User: The target is a bacterial cyclic nucleotide-binding domain-containing protein, possibly just one domain of it: MADLKTREVKKDEILIHAGEADNDLYRVESGKFLAFHVTGSRIDPIKVCEPGKFLGTLRFFLDIKRVLYFVALEDSTVTIIPGDQMKEQFPPWLANIGKSLSAKILDNIKLITNVGVKRKGELMSPLSIEEQRHFFGLIKKD

The starting binder is a nanobody: EVQLVESGGGVVQPGGSLRLSCVASRIISSLDFTAWYRQTPGNQRDWLATILEDDETFYADSVKGRFTVSRDNAKNTVYLQMNSLRPEDTALYYCRDEIGGYWGQGTLVTVSS

Predicted structure:
């Protein structure tokens, strides 16, 4: 039986950085996060993650480096789930479902960034210029 | 509908210079948050430089000191001044409206001896 630790994440703190190889999962206990993808200097918002959601699933299921950034939109808390520990508890058929769903999400992210999406009626609205400047500034700092 | 048009590409020798232009062709387009990218065949587009509405600029390490991005608001145009060009700078160059996510058509730069 694993004793899982919690972590406080301040507003505007980036919990998961794209391009990194760390493989922990996080469960949102309070607050909320924005998942976003970066192409050069463009920020594409993917999803707002509220309590009960898991962060970092693309790395976990696909065994690839982090694809998305996750930033706290307000002071938040998460439970840290060691990725290796969780993989050992998955039956193979469930892990395969997670992998298949994650691959489809990754393909959609690549389509958005590579096709130069002329998006109307997107479920998650594009960021305003002020929001783009804000999040771009966060990723350019340490 | 937003349309971005790049121009100024061409053939130059190593060590040469070119200035690329990116023009927004509609009054509803904005170059307030504009970036330059380049692409070689079979590869993803590489980010090069970004200019914000207040003229703050950011550069990829590979082009710092050689490339300069600037804007002329009166002409609704963003420029990329490329100096000290090298053969590895040969690519299609694109501008993108980073707010709307729209690309231009690209302009070809060839650096060869």
């Amino acid at each position: 039986m694993a004793d899982l630790k919690t972590r406080e994440v301040k507003k505007d703190e980036i919990l998961i950085h794209a391009g990194e190889a760390d493989n922990d999962l996080y469960r949102v206990e309070s607050g909320k996060f924005l998942a976003f993808h970066v192409t050069g200097s463009r920020i594409d918002p993917i999803k707002v993650c509220e309590p009960g959601k898991f962060l970092g699933t693309l790395r976990f299921f696909l065994d690839i480096k982090r694809v998305l950034y996750f930033v706290a939109l307000e002071d938040s808390t998460v439970t840290i789930i060691p990725g290796d520990q969780m993989k050992e508890q998955f039956p193979p058929w469930l892990a395969n479902i997670g992998k298949s769903l994650s691959a489809k999400i990754l393909d959609n992210i690549k389509l958005i960034t590579n096709v130069g999406v002329k998006r109307k009626g997107e479920l998650m609205s594009p960021l305003s210029i002020e929001e783009q400047r804000h999040f771009f500034g966060l990723i350019k700092k340490d | 509908e937003v349309q971005l048009v790049e121009s100024g590409g061409g053939v130059v020798q190593p060590g040469g210079s070119l200035r690329l232009s990116c023009v927004a062709s509609r009054i509803i387009s904005s170059l307030d948050f504009t970036a330059w990218y380049r692409q070689t065949p079979g590869n993803q587009r590489d980010w090069l430089a970004t200019i914000l509405e207040d003229d703050e600029t950011f550069y990829a390490d590979s082009v710092k000191g050689r490339f300069t991005v600037s804007r002329d608001n009166a002409k609704n145009t963003v420029y990329l001044q490329m100096n000290s060009l090298r053969p590895e700078d040969t690519a299609l160059y694109y501008c993108r409206d980073e707010i709307g996510g729209y690309w231009g058509q690209g302009t070809l730069v060839t650096v060869s001896s």

Where do they meet?

Reply: The target offers a strand-and-loop stretch, T39 to R42, and a helical face including I129, Q132, R133, F136 and K140. The binder's Y37, T50, R96, E98 and I99 hydrogen-bond to the first, while its F33, L52, D54 and F58 meet the second. Numbering is sequential along each chain, without an antibody scheme. All structures and binding effects here are predictions, not measurements. Each variant is compared with the baseline, the best design so far.

User: What does L52F/I99L do, in CDR2 and CDR3?

Reply: It is predicted to bind better and becomes the baseline. The binder's F52 keeps leucine's contact with target R133 and also reaches F136, plausibly through aromatic packing. Binder L99 retains the backbone hydrogen bond to target R42 and the packing on I129, but leaves Q132. Neither substitution can be credited separately.

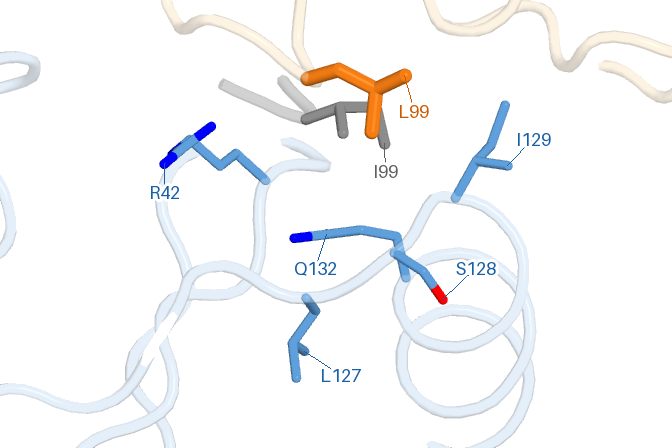
I99L near target R42, I129 and Q132, with the old side chain gray, the new one orange and target residues blue. In every panel, a dashed line is a polar contact in that particular model; a bond that most other predictions lack is treated as absent in the text.

User: And F58Y, in CDR2?

Reply: Predicted binding is about the same, so the baseline stays. Tyrosine still rests on target F136, though contact with K140 lapses. The shared ring may be what matters.

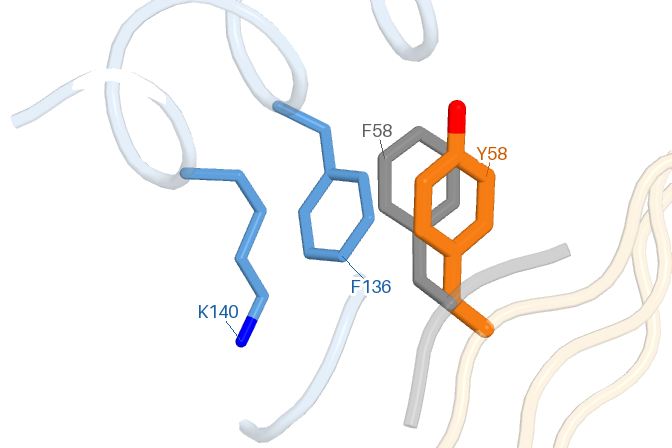
F58Y with target F136 and K140.

User: What about D32N, in CDR1?

Reply: It ranks about level and is not kept. Both side chains only graze target I129, which may explain why removing the charge matters little.

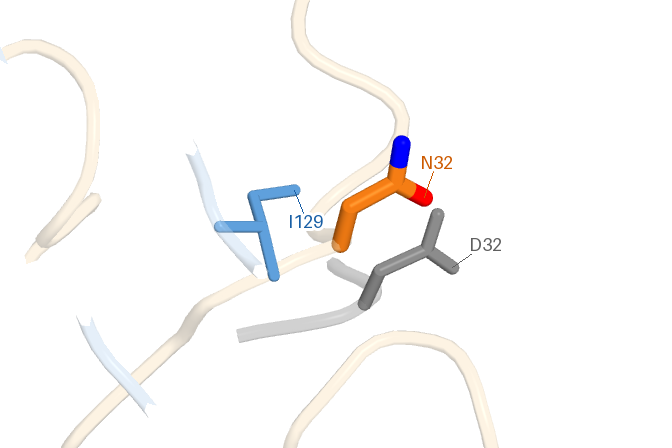
D32N beside target I129.

User: How does F52P/G100F fare?

Reply: It is computed to be unfavorable. Proline at binder 52 still touches target R133 but loses F136, as does the binder's W47. In CDR3, F100 only brushes target R42, as glycine does. Lost aromatic packing is a likely cause, though the substitutions are not separated.

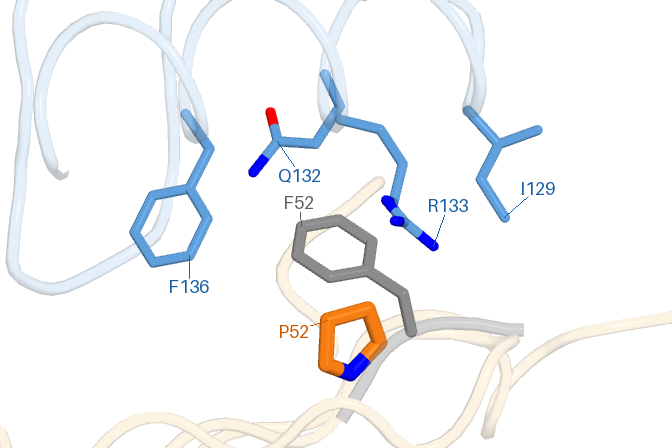
F52P near target R133 and F136.

User: And F52W/E98T?

Reply: It is predicted to bind far worse, with no reliable pose. In the baseline, binder E98 hydrogen-bonds to target S41 and R42, and threonine may be too short to do the same. Tryptophan at 52 might also crowd target R133 and F136.

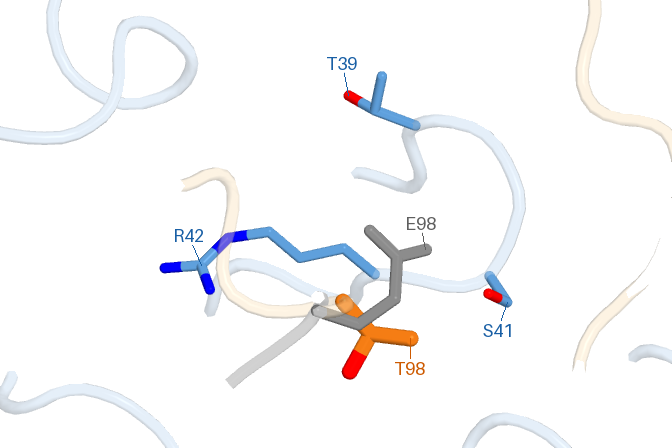
E98T laid onto the earlier pose, with target T39, S41 and R42.

User: What does F58T do?

Reply: It is expected to hurt. Threonine touches target F136 but not K140, and the binder also loses F52's contact with F136 and E53's with I129. Tyrosine gives up K140 without penalty, so the missing ring and loosened neighbors seem the better explanation.

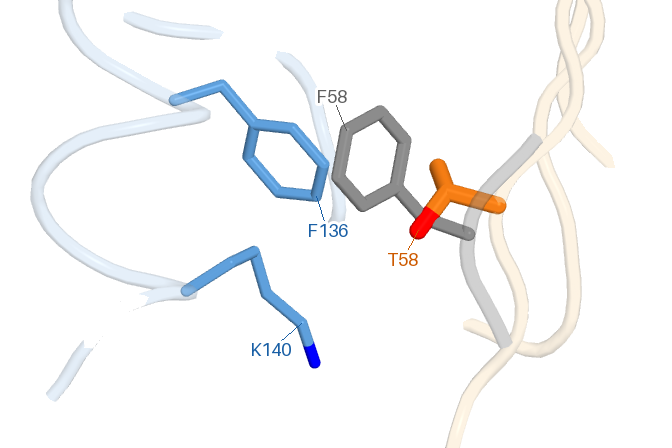
F58T with target F136 and K140.

User: How about F58L/G101R?

Reply: Predicted binding is weaker. In CDR3, R101 forms a salt bridge with target D44 and packs against G116, but brings positive charge near R42, which glycine only skims. Binder L58 keeps target F136 and loses K140. The binder's F52 also leaves F136, and its E53 loses a salt bridge to target R133.

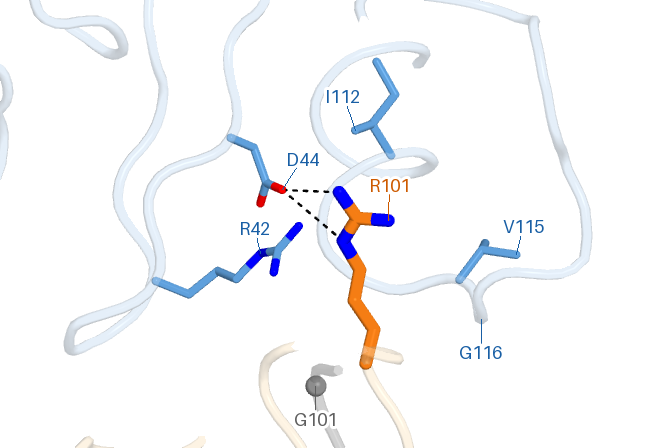
G101R near target R42, D44 and G116.

User: And F58L alone?

Reply: It ranks lower too, so the preceding loss need not come from G101R. Leucine touches target F136, but the binder's W47 and F52 no longer do. A ring at 58 apparently supports this aromatic cluster in a way that hydrophobicity alone does not.

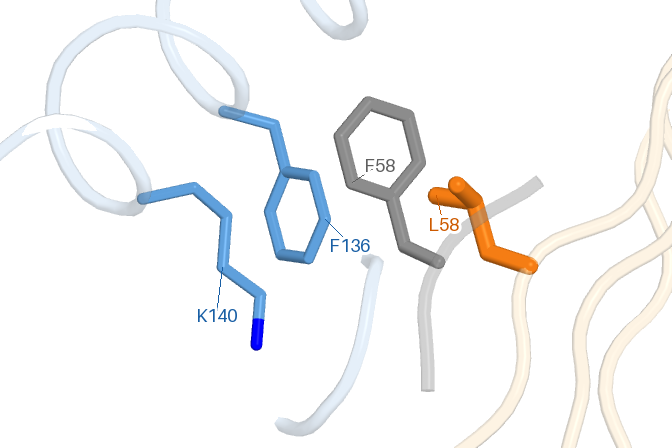
F58L with target F136 and K140.

User: What happens with E98Y, in CDR3?

Reply: It is computed to be highly unfavorable, and no dependable pose emerges. This isolates position 98. The glutamate's hydrogen bonds to target S41 and R42 probably anchor the binder, and a bulky, neutral ring seems unable to replace them.

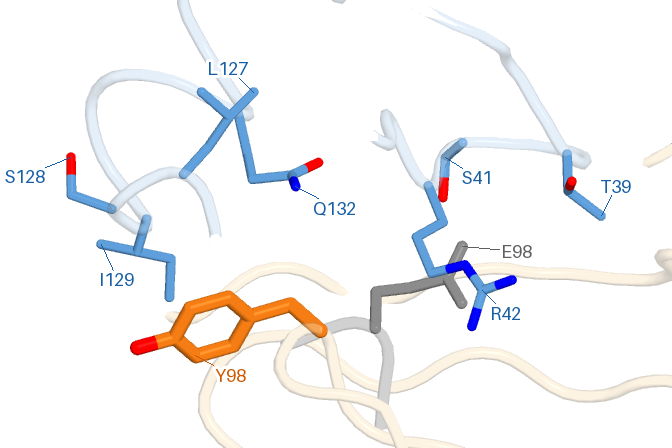
E98Y near target S41, R42 and I129.

User: And F33W, in CDR1?

Reply: It is predicted to bind worse. Tryptophan keeps phenylalanine's contacts with target I129 and Q132 but loses S41. The smaller ring may fit better between loop and helix.

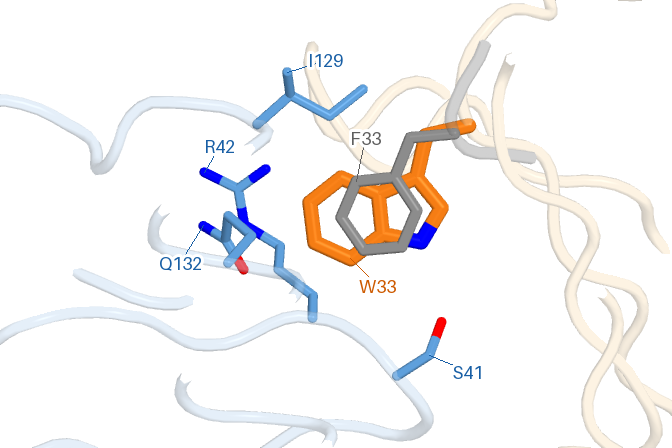
F33W among target S41, I129 and Q132.

User: What about R96K, in CDR3?

Reply: It is expected to help and becomes the baseline. Binder R96 sits close to the like-charged target R42, whereas K96 makes no persistent target contact. Lysine is also positive, so the gain probably comes from moving the charge away.

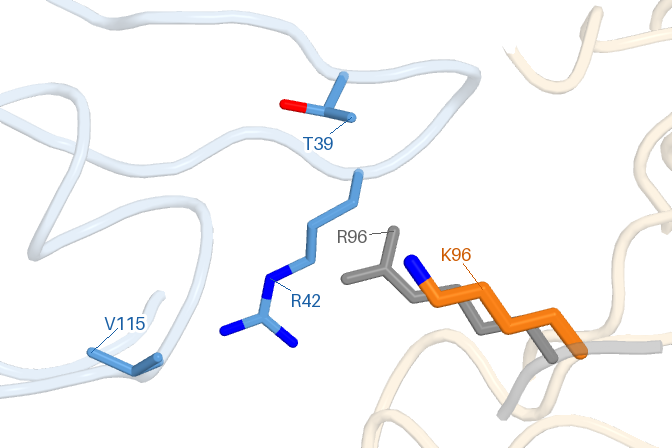
R96K near target T39 and R42.

User: How does F52I/E53D do, in CDR2?

Reply: Predicted binding is far weaker, without a trustworthy pose. In the baseline, binder F52 covers target Q132, R133 and F136, while E53 touches I129 and forms a salt bridge with R133. Isoleucine removes the ring and aspartate shortens the acid's reach, so either could be responsible.

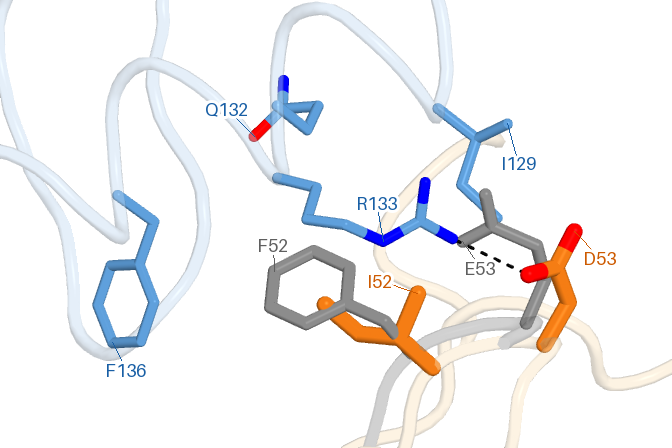
F52I/E53D with target I129, Q132, R133 and F136.

User: And F33N/E98S?

Reply: It ranks far lower, and its placement is unresolved. The baseline's F33 lies against target S41 and Q132, and its E98 bonds to S41 and R42. Small polar replacements plausibly give up both packing and reach, though their shares are unknown.

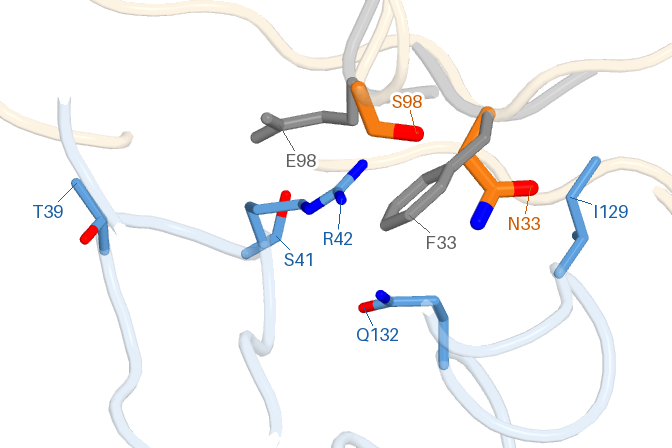
F33N/E98S laid onto the earlier pose, with target S41, R42 and Q132.

User: What does F58Y/G100R do?

Reply: It is computed to be favorable and becomes the baseline. Binder Y58 packs against target F136, G137 and K140, just as F58 does in the preceding baseline, and neither glycine nor arginine at 100 holds a target contact. Binder D32 gains packing on target I129, but the contacts do not really explain the improvement. F58Y alone is neutral on an earlier baseline, which hints at G100R without isolating it.

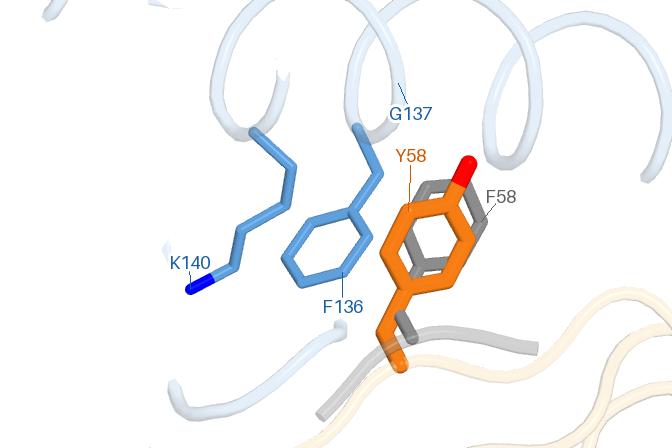
F58Y with target F136, G137 and K140.

User: How about T50M/D54W, in CDR2?

Reply: It is expected to hurt greatly, and no convincing pose is found. Binder T50 hydrogen-bonds to target S41, and D54 forms a salt bridge with target R133. The replacements remove the hydroxyl and the charge while adding bulk, and either could be costly.

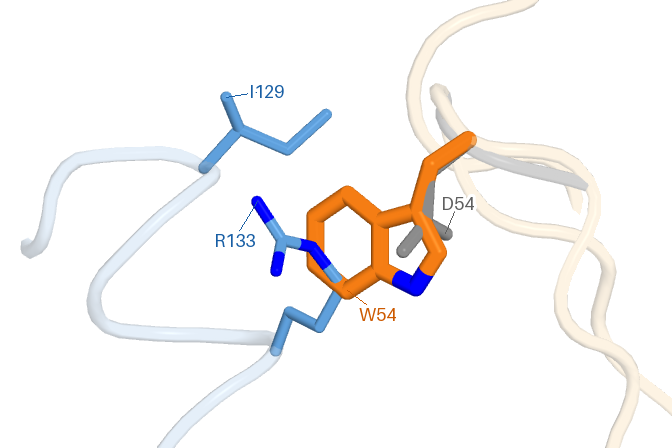
D54W laid onto the earlier pose, with target I129 and R133.

User: And Y58A/E98K?

Reply: It is predicted to bind far worse, with no settled pose. Alanine removes the ring lying on target F136, G137 and K140, while lysine replaces the acid bonded to target S41 and R42 with a charge that may repel R42. Both fit earlier patterns, but neither is isolated.

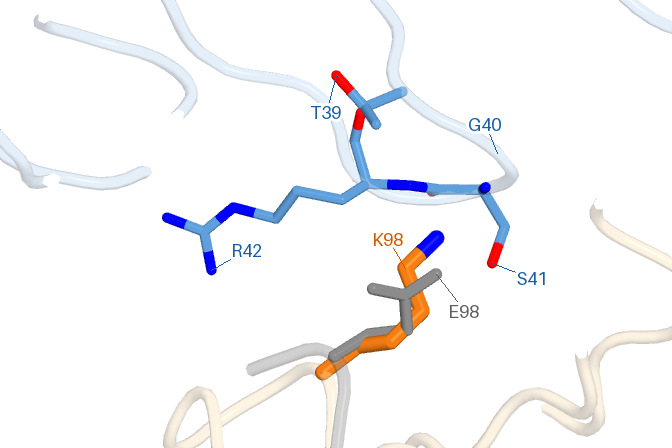
E98K laid onto the earlier pose, with target S41 and R42.

User: Which design is best overall?

Reply: The one carrying L52F/F58Y/R96K/I99L/G100R, which ranks far higher than the start and has a moderately confident predicted interface: EVQLVESGGGVVQPGGSLRLSCVASRIISSLDFTAWYRQTPGNQRDWLATIFEDDETYYADSVKGRFTVSRDNAKNTVYLQMNSLRPEDTALYYCKDELRGYWGQGTLVTVSS

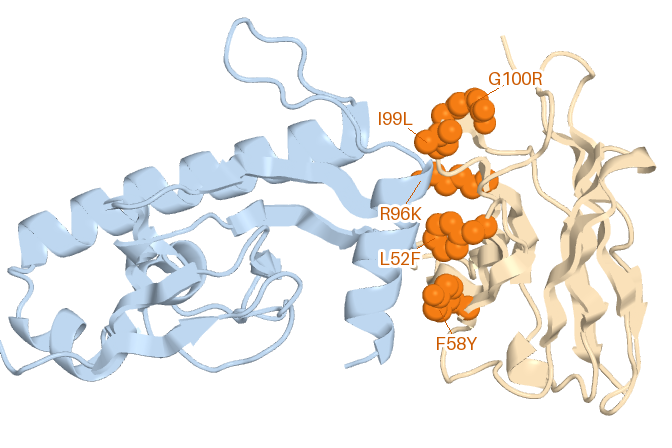
The whole final complex, target pale blue and binder pale orange, with side chains that differ from the start as orange spheres.

User: What does this target want from a binder?

Reply: At target S41 and R42, the predictions favor glutamate at binder 98, since every variant replacing it ranks far lower. Binder Y37, T50 and the backbone of L99 add hydrogen bonds to this stretch, and phenylalanine suits position 33 better than tryptophan. Around target F136, they favor an aromatic cluster of binder W47, F52 and phenylalanine or tyrosine at 58. The best design also pairs binder E53 and D54 with target R133, though neither acid is varied alone.

The predictions argue against nonaromatic side chains at 58 and against arginine at 96, near target R42, where lysine does better. Binder position 32, at the edge, accepts aspartate or asparagine.